# Shaping a minibinder for a HIT family hydrolase

The starting design is a helical minibinder of 92 residues that rests its first two helices against the target, a diadenosine tetraphosphate (Ap4A) hydrolase-like protein of the HIT family from Candidatus Magasanikbacteria.

Target sequence: MECFVCDRIQQIKEGFNPYFVKEYETGYAVIADFQYYRGTTIFLCKEDKEELFQLEPSFKKKFLEEMSIVAEGVFKAFHPKKLNYELLGNSEAHMHWWLIPRYEDDEEPKLPVWYGNPKERFNEQEKPSETTLAELTATLKETLDELFY

Starting binder sequence: MKHVREAMEILKEIAAVVGKDPDEEDEAMMREIDDLFREQREAALELWRRERHEGVSEESPEPRALQARIAELYGQIAARADALLRRHAARQ

Computed backbone of the complex, before any changes:
């Protein structure tokens, strides 16, 4: 079965996913491949489910709680004006939250991320250098480690 | 995937030590290391996908050749990282 989220989780388990930040009970926090909005983070669900209502109730509550904890860490680590939260899944149905920092100096700071041109956001030029990625993961990891309960 | 995990640790060290105050030559050396690691990671992902999903491109190298390339790139990364860290330390 070819599921990009499952593949990324397996790569984390094998220790060679450079985007990995932190493991939670219900998911994994990773830095997103493209950093058009600096600090964009993904919270991957450990359960291969497509909809929130398909999760076992206690797992679902924890998953939402942990997503919120990761969001607070993203906010504190990268100092945006606002976060945008997305749980879409049209291309990859395995649930994963997008946590997207928005800054006052964005081109259209008052508009949601879906207003923009996807070609600008998902451009190869928006991928961080490998050392920048290491810095982003370390910064978020340190911030999340300070947020406990 | 031992060599990739070791290269990842090297990149973390460079970011922590050099990334705070790189000069122009440090930045050039860091770009060289970035390029090598990117190639290493692409080779490792290709090997991993071949083993897990068998959806490998018909032009993909033989798995043994991929392993050898990954190891070769680790050696190059480690050597350049050592040079970078020594140069940066001497500048401090």
């Amino acid at each position: 079965m070819e599921c990009f989220v499952c593949d990324r989780i397996q790569q984390i388990k094998e220790g060679f996913n450079p985007y990995f930040v932190k493991e939670y009970e219900t998911g994994y926090a990773v830095i997103a491949d493209f950093q058009y909005y600096r600090g964009t983070t993904i919270f991957l669900c450990k359960e291969d489910k497509e909809e929130l209502f398909q999760l076992e109730p206690s797992f679902k509550k924890k998953f939402l709680e942990e997503m919120s904890i990761v969001a607070e860490g993203v906010f504190k680590a990268f100092h945006p004006k606002k976060l945008n939260y997305e749980l879409l899944g049209n291309s990859e149905a395995h649930m994963h939250w997008w946590l997207i920092p928005r800054y006052e100096d964005d081109e259209e700071p008052k508009l949601p991320v879906w207003y923009g041109n996807p070609k600008e956001r998902f451009n190869e030029q928006e991928k961080p250098s490998e050392t920048t990625l290491a810095e982003l993961t370390a910064t978020l990891k340190e911030t999340l480690d300070e947020l406990f309960y | 995937m031992k060599h990739v995990r070791e290269a990842m640790e090297i990149l973390k060290e460079i970011a922590a030590v050099v990334g705070k105050d790189p000069d122009e030559e440090d930045e050039a050396m860091m770009r060289e290391i970035d390029d090598l690691f990117r190639e290493q990671r692409e080779a490792a992902l290709e090997l991993w996908r071949r083993e897990r999903h068998e959806g490998v491109s018909e032009e993909s190298p033989e798995p043994r050749a991929l392993q050898a390339r990954i190891a070769e790139l680790y050696g190059q990364i480690a050597a350049r990282a050592d040079a970078l860290l020594r140069r940066h330390a001497a500048r401090q």

Every structure and outcome here is computed, and none has been tested in the laboratory.

Binder M1, V4 and M8 gather around F16 in a target loop. Along the binder's second helix, M30, D34, F37 and R41 meet target E130 or T131, while W48, R52 and H53 face the target helix running from D7 to E14. Each trial mutates the best design so far, called the incumbent, and is compared with it.

## The second helix and its surroundings

How would you describe the impact of V4F, D34Y and W48L on binding in trial 1?

Prediction: Strongly negative, most likely. The variant has no reliable pose, so only its former contacts are known. V4 touches target F16, D34 hydrogen-bonds to the backbone of target T131, and W48 covers target D7, Q10, Q11 and F16 while bonding to E14. Leucine offers less surface and the new rings may crowd their sites, but no single cause can be picked out.

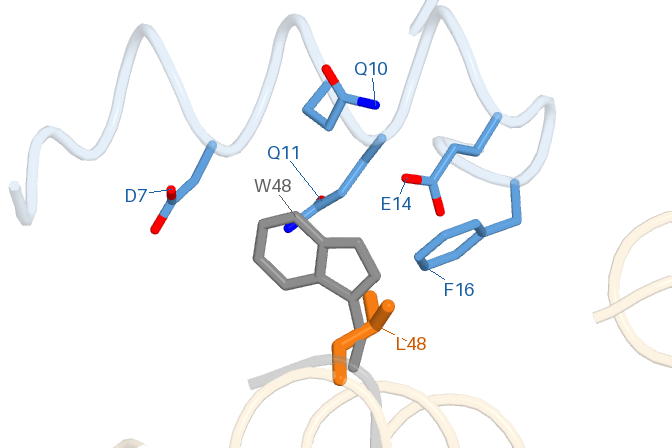
W48L overlaid on the earlier pose near target D7, Q10, Q11, E14 and F16, with the old side chain gray, the new one orange and target residues blue. Here and below, any dashes link polar atoms that lie close in one sampled model; the text goes by what most predictions agree on, which may be fewer bonds.

What is your verdict on V4D, D34N and R52A in trial 2: tighter, looser or the same?

Prediction: Much looser. Again the binder finds no dependable placement. V4D puts a charge where valine meets the ring of target F16, D34N neutralizes the side chain beside target E130 and T131, and R52A removes the salt bridge to target D7. Any of these could contribute.

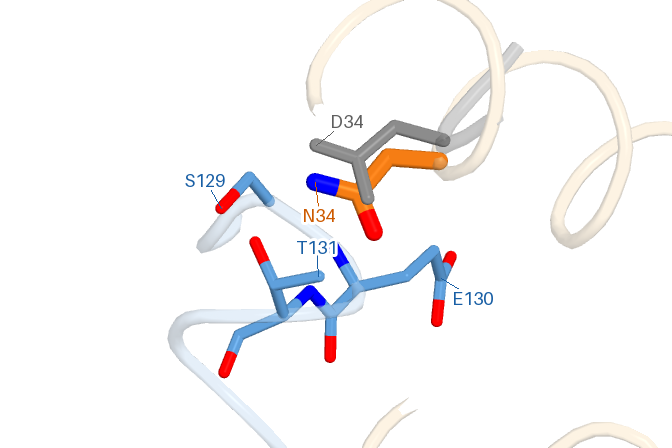
D34N overlaid on the earlier pose beside target S129, E130 and T131.

## The edge near target T131 and E135

In trial 3, do G19L and R80K push affinity up or down?

Prediction: Up. Binder G19, in the first helix, has no lasting contact, whereas leucine reaches target E135. Position 80, in the third helix, stays off the target, so the added leucine surface is the likelier explanation, though it is not tested alone. Binder D34 also picks up target S129, and M30 loosens its contact with target T131. Both mutations enter the incumbent.

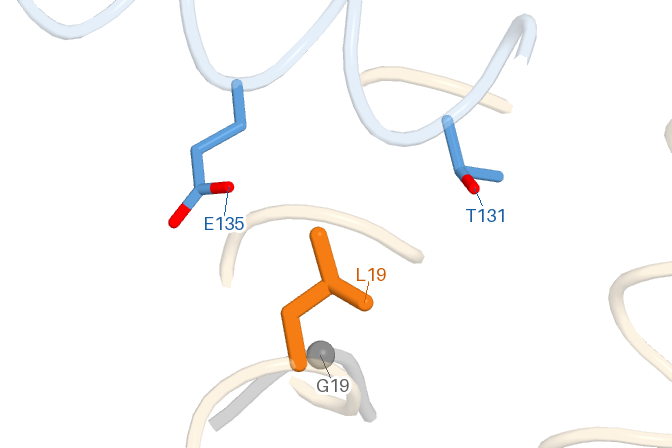
G19L with target T131 and E135.

Does the L19Y and M30S variant of trial 4 bind more tightly than the incumbent?

Prediction: No; binding is far weaker. Tyrosine lies against target E135 as leucine does, and serine, like methionine, only grazes target T131. Binder D34 loses target S129, but such small shifts do not explain so large a drop.

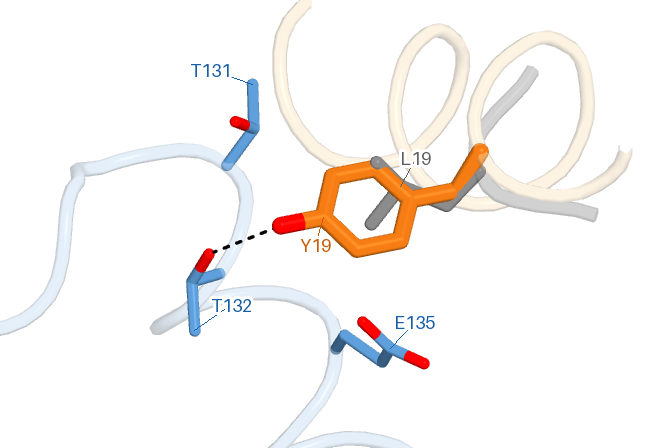
L19Y with target T131, T132 and E135.

## The target's first helix and the F16 loop

Do M30T, W48F and R52H make the binder bind better in trial 5?

Prediction: Yes, binding goes up. T30 settles against target T131, which methionine only brushes. F48 gives up tryptophan's hydrogen bond to target E14 but covers D7, Q10, Q11, E14 and F16. H52 stays against target Q10 and trades arginine's salt bridge to D7 for a hydrogen bond to E14, so that glutamate still has a partner.

Elsewhere, binder M8 gains target N17 and binder L11 gains target E130 and T131. Binder R5 loses its bond to the target E14 backbone, L19 leaves target E135, and D34 leaves target S129. The credit cannot be divided, and all three mutations are carried forward.

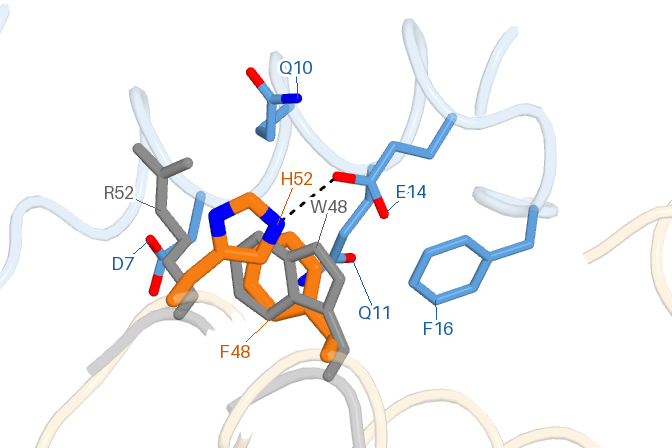
W48F and R52H with target D7, Q10, Q11, E14 and F16.

Would you rate R5H and R41Y, in trial 6, as positive, negative or null for affinity?

Prediction: Positive, most likely. Position 5 is marginal with either residue. R41 touches target P18, hydrogen-bonds to target Y19 and forms a salt bridge with target E130, whereas Y41 lies against F16, P18 and Y19. An aromatic ring plausibly suits this cluster of rings, although R41Y is not isolated. Binder R38 now meets target E130 and supplies a salt bridge there, and H53 sits closer against target D7. Both mutations are kept.

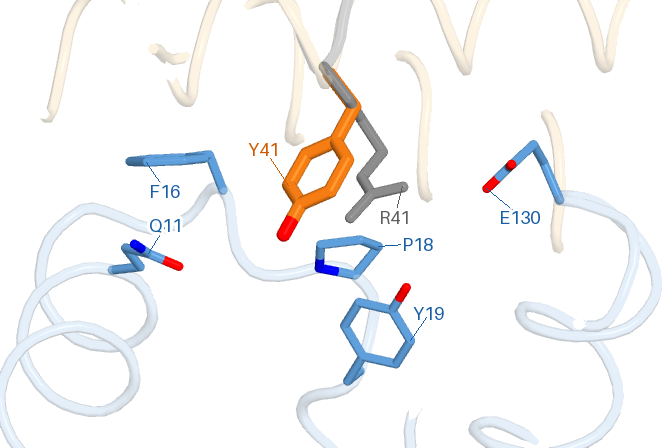
R41Y with target Q11, F16, P18, Y19 and E130.

What impact do M1E, D34E and F48L have on binding in trial 7?

Prediction: Strongly negative, most likely. E1 exchanges methionine's contact with target F16 for a backbone hydrogen bond to target E14. E34 keeps the bonds to target T131 but brings its negative charge close to target E130. L48 reaches only target Q10 and F16.

Binder Y41 and L45 pick up target Q11, while contacts with target T131, Y19 and D7 slip at binder L11, Y41 and H53. Repulsion and reduced coverage are both plausible causes.

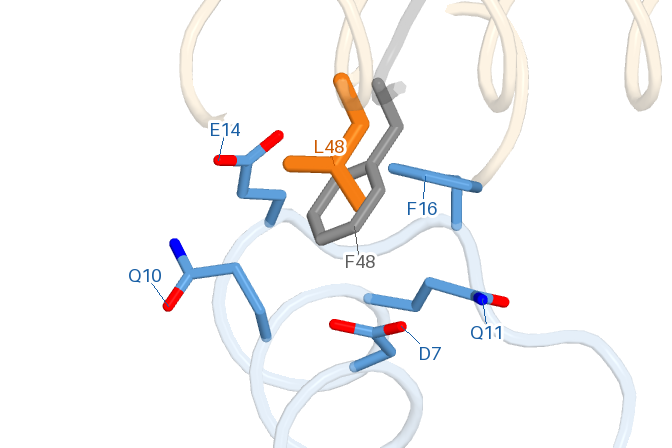
F48L with target D7, Q10, Q11, E14 and F16.

Is binding tighter, looser or the same with Y41F and L45F in trial 8?

Prediction: Much looser. F41 holds target F16 and P18 but loses target Y19. F45 presses on target Q11, which leucine only skims, and binder H53 fits less closely against target D7. The extra bulk at 45 may shift the helix, though this pair alone cannot show that.

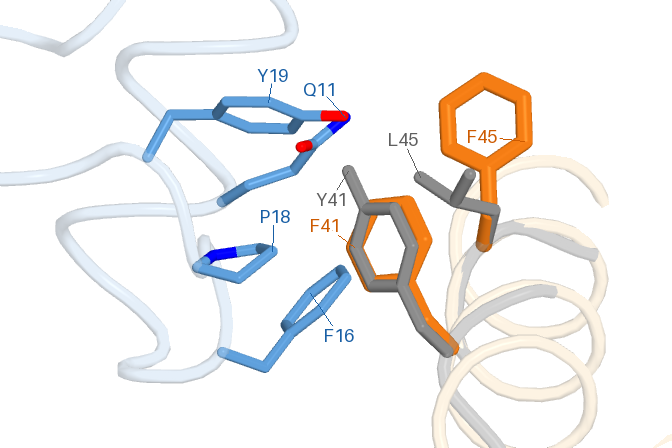
Y41F and L45F with target Q11, F16, P18 and Y19.

Which way do I14V and Y41F move affinity in trial 9?

Prediction: Neither direction, it seems. Binder V14 has only slight contact with target T131, where isoleucine rests more firmly, and binder D34 comes near the like charge of target E130. F41 retains target F16, P18 and Y19. The tyrosine hydroxyl therefore looks dispensable, which casts suspicion on L45F in trial 8. The incumbent stays.

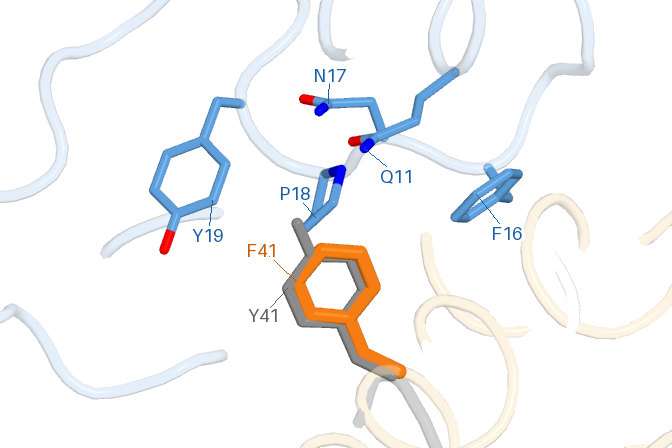
Y41F with target Q11, F16, N17, P18 and Y19.

With V4F, R38Y and F48H, does the trial 10 variant hold the target more tightly than the incumbent?

Prediction: No; binding is far weaker. F4 reaches target P18 as well as F16, but binder M8 loses target F16 and N17, perhaps displaced by the ring. Y38 touches target E130 without arginine's salt bridge. H48 hydrogen-bonds to target D7 and E14 but leaves Q11, and binder Y41 gains a bond to that glutamine while losing target Y19. The new hydrogen bonds apparently do not offset the losses.

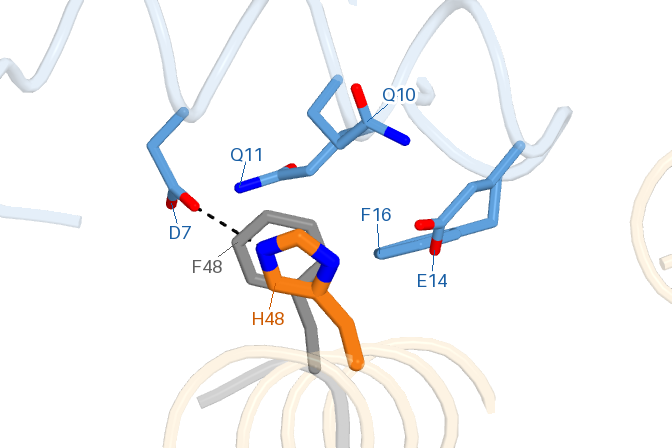
F48H with target D7, Q10, Q11, E14 and F16.

Do M1Q and M8T improve binding in trial 11?

Prediction: No, it binds worse. Q1 still touches target F16. M8 stretches across target F16, N17 and P18, whereas the short, polar threonine only grazes target P18 and A134. Lost coverage of the loop is the likelier cause.

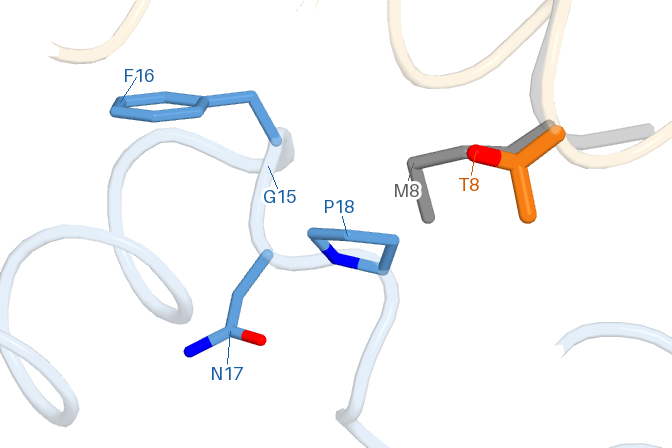
M8T with target G15, F16, N17 and P18.

Are R38L and F48V, in trial 12, positive, negative or null for affinity?

Prediction: Strongly negative, most likely. L38 touches target E130 but cannot pair with its charge. V48 keeps only target F16, leaving the helical patch that phenylalanine covers, and binder H52 loses its bond to target E14. Binder Y41 and L45 gain target Q11, seemingly too little to compensate.

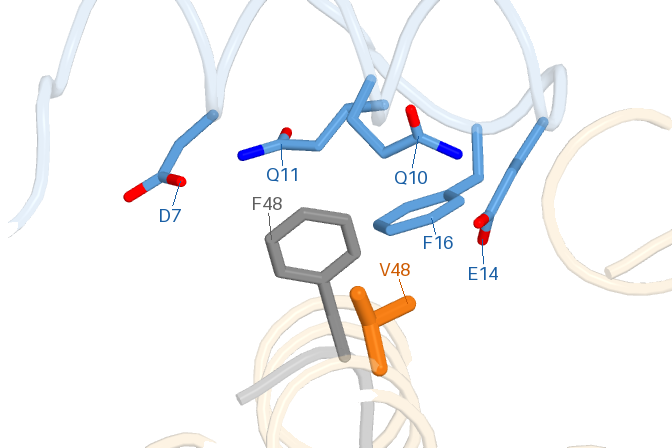
F48V with target D7, Q10, Q11, E14 and F16.

## The flanks of the interface

How would you describe the effect of H5F, K12Y and A44V in trial 13?

Prediction: Strongly negative, most likely. No trustworthy pose emerges. In the incumbent, H5 skims target G15, K12 lies against target A134, and A44 sits against target F16. All three replacements add bulk, and a branched valine may fit poorly so near F16, but the cause is unresolved.

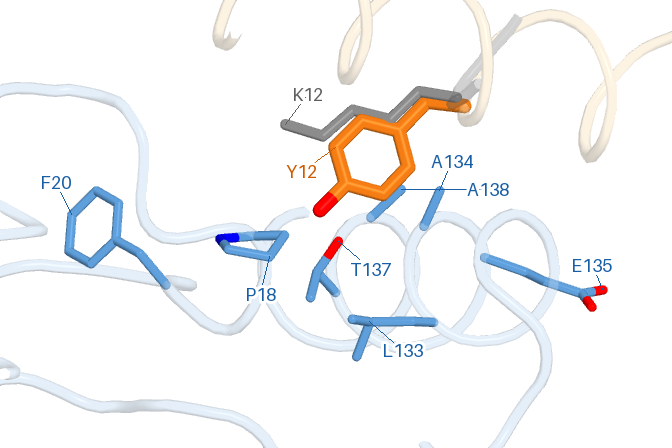
K12Y overlaid on the earlier pose near target P18, F20, L133, A134, E135, T137 and A138.

What is the verdict on L19Q and A44Q in trial 14?

Prediction: Much looser. Binder position 19 remains peripheral, brushing target E135 instead of T131. Q44 still meets target F16, while binder M8 loses target N17 and H53 fits less closely against target D7. A longer, polar residue at 44 may disturb the seating, though the contacts give no firm explanation.

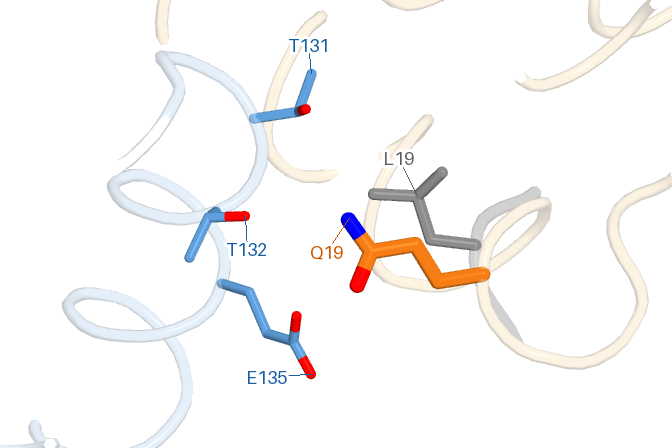
L19Q with target T131, T132 and E135.

## Between target F16 and E130

Do V4W and F37K send affinity up or down in trial 15?

Prediction: Sharply down. The variant cannot be placed with confidence. Tryptophan is far larger than the valine beside target F16, and lysine replaces a ring that spans target P18 and E130. Crowding or the loss of nonpolar surface could outweigh any attraction between lysine and the glutamate.

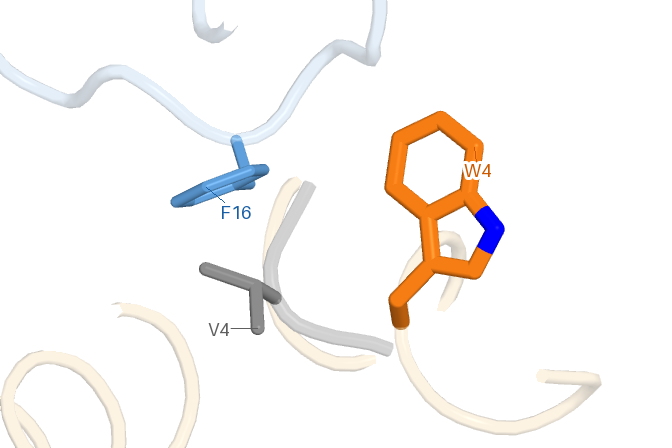
V4W overlaid on the earlier pose beside target F16.

Does the M8H, D34K and L45S variant of trial 16 bind more tightly than the incumbent?

Prediction: No; binding is far weaker. Its position on the target is uncertain. Histidine replaces the flexible methionine over target F16, N17 and P18, lysine replaces the aspartate that bonds to target T131, and serine shrinks a residue lightly touching target Q11 and F16. The first two disturb more of the incumbent's interface, making them the stronger suspects.

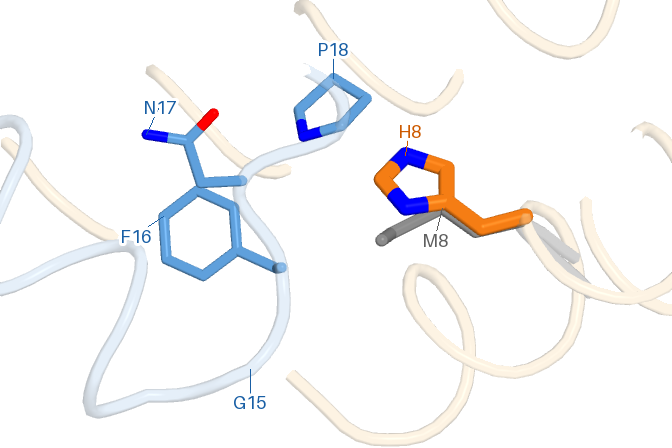
M8H overlaid on the earlier pose near target G15, F16, N17 and P18.

Do M8D, L19F and F37V help the binder in trial 17?

Prediction: No, it binds much worse. There is no settled pose to inspect. Aspartate puts a charge where methionine covers the target's F16 loop, and valine shortens the side chain spanning target P18 and E130. L19F alters only a marginal contact with target T131, so damage around P18 is a reasonable guess.

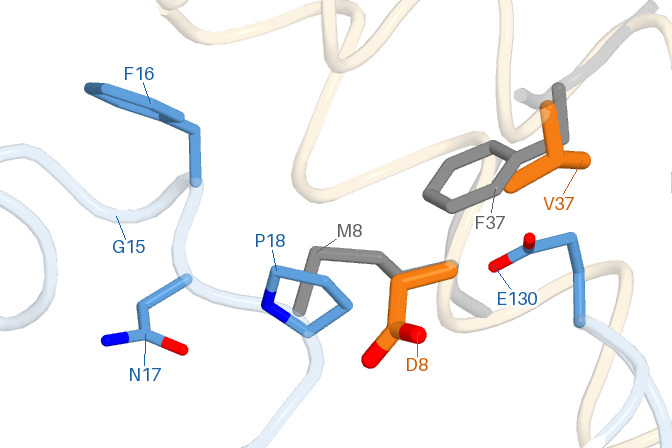
M8D and F37V overlaid on the earlier pose near target G15, F16, N17, P18 and E130.

How do D34K and R38H rate for affinity in trial 18?

Prediction: Strongly negative, most likely. This variant also lacks a credible pose. Lysine might seem a good neighbor for target E130, but it cannot accept hydrogen bonds from target T131 as aspartate can. Histidine, shorter and mostly neutral, is a poor substitute in R38's salt bridge to E130. Either change could be responsible.

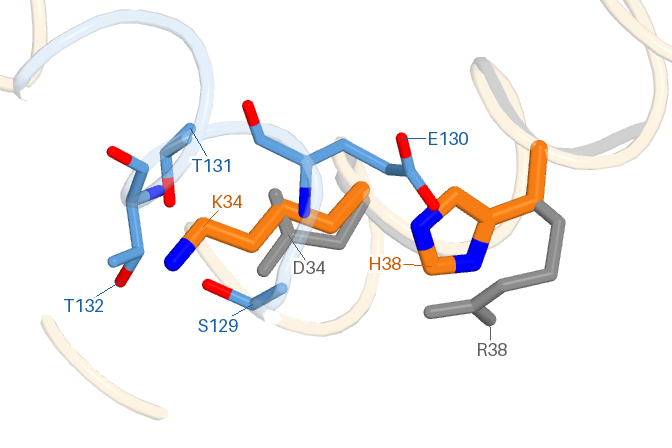
D34K and R38H overlaid on the earlier pose near target S129, E130, T131 and T132.

## What the target wants from a binder

The best design is that of trial 6, carrying R5H, G19L, M30T, R41Y, W48F, R52H and R80K. It is predicted to bind far better than the start, with a confidently modelled interface.

Final binder sequence: MKHVHEAMEILKEIAAVVLKDPDEEDEAMTREIDDLFREQYEAALELFRREHHEGVSEESPEPRALQARIAELYGQIAAKADALLRRHAARQ

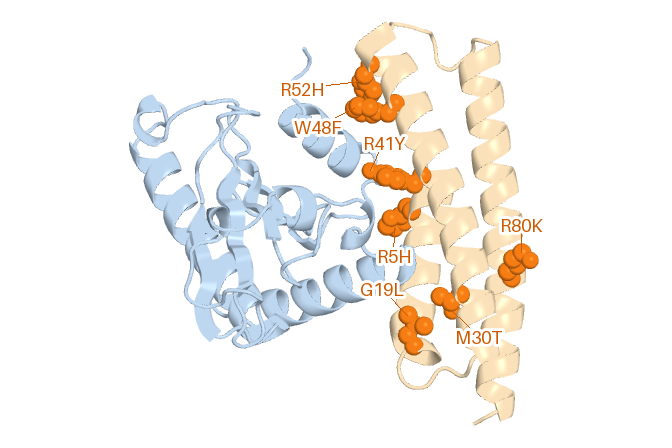
The whole final complex, with the target pale blue, the binder pale orange and side chains that differ from the start as orange spheres.

The predictions favor nonpolar cover over the target's F16 loop: methionine at binder position 8, aromatic rings at 37 and 41, and compact residues at 4 and 44. Tyrosine or phenylalanine appears to serve at 41. Against the target's first helix, they favor phenylalanine at 48, with H52 and H53 bonding to target E14 and D7. At target E130 and T131, they favor binder D34 for hydrogen bonds and R38 for a salt bridge, with L11 and T30 alongside.

They lean against added bulk at binder positions 4, 44 and 45, short or polar residues at 8, leucine, valine or histidine at 48, and replacing D34, F37 or R38. Because every trial combines mutations, these preferences are inferred from patterns across variants.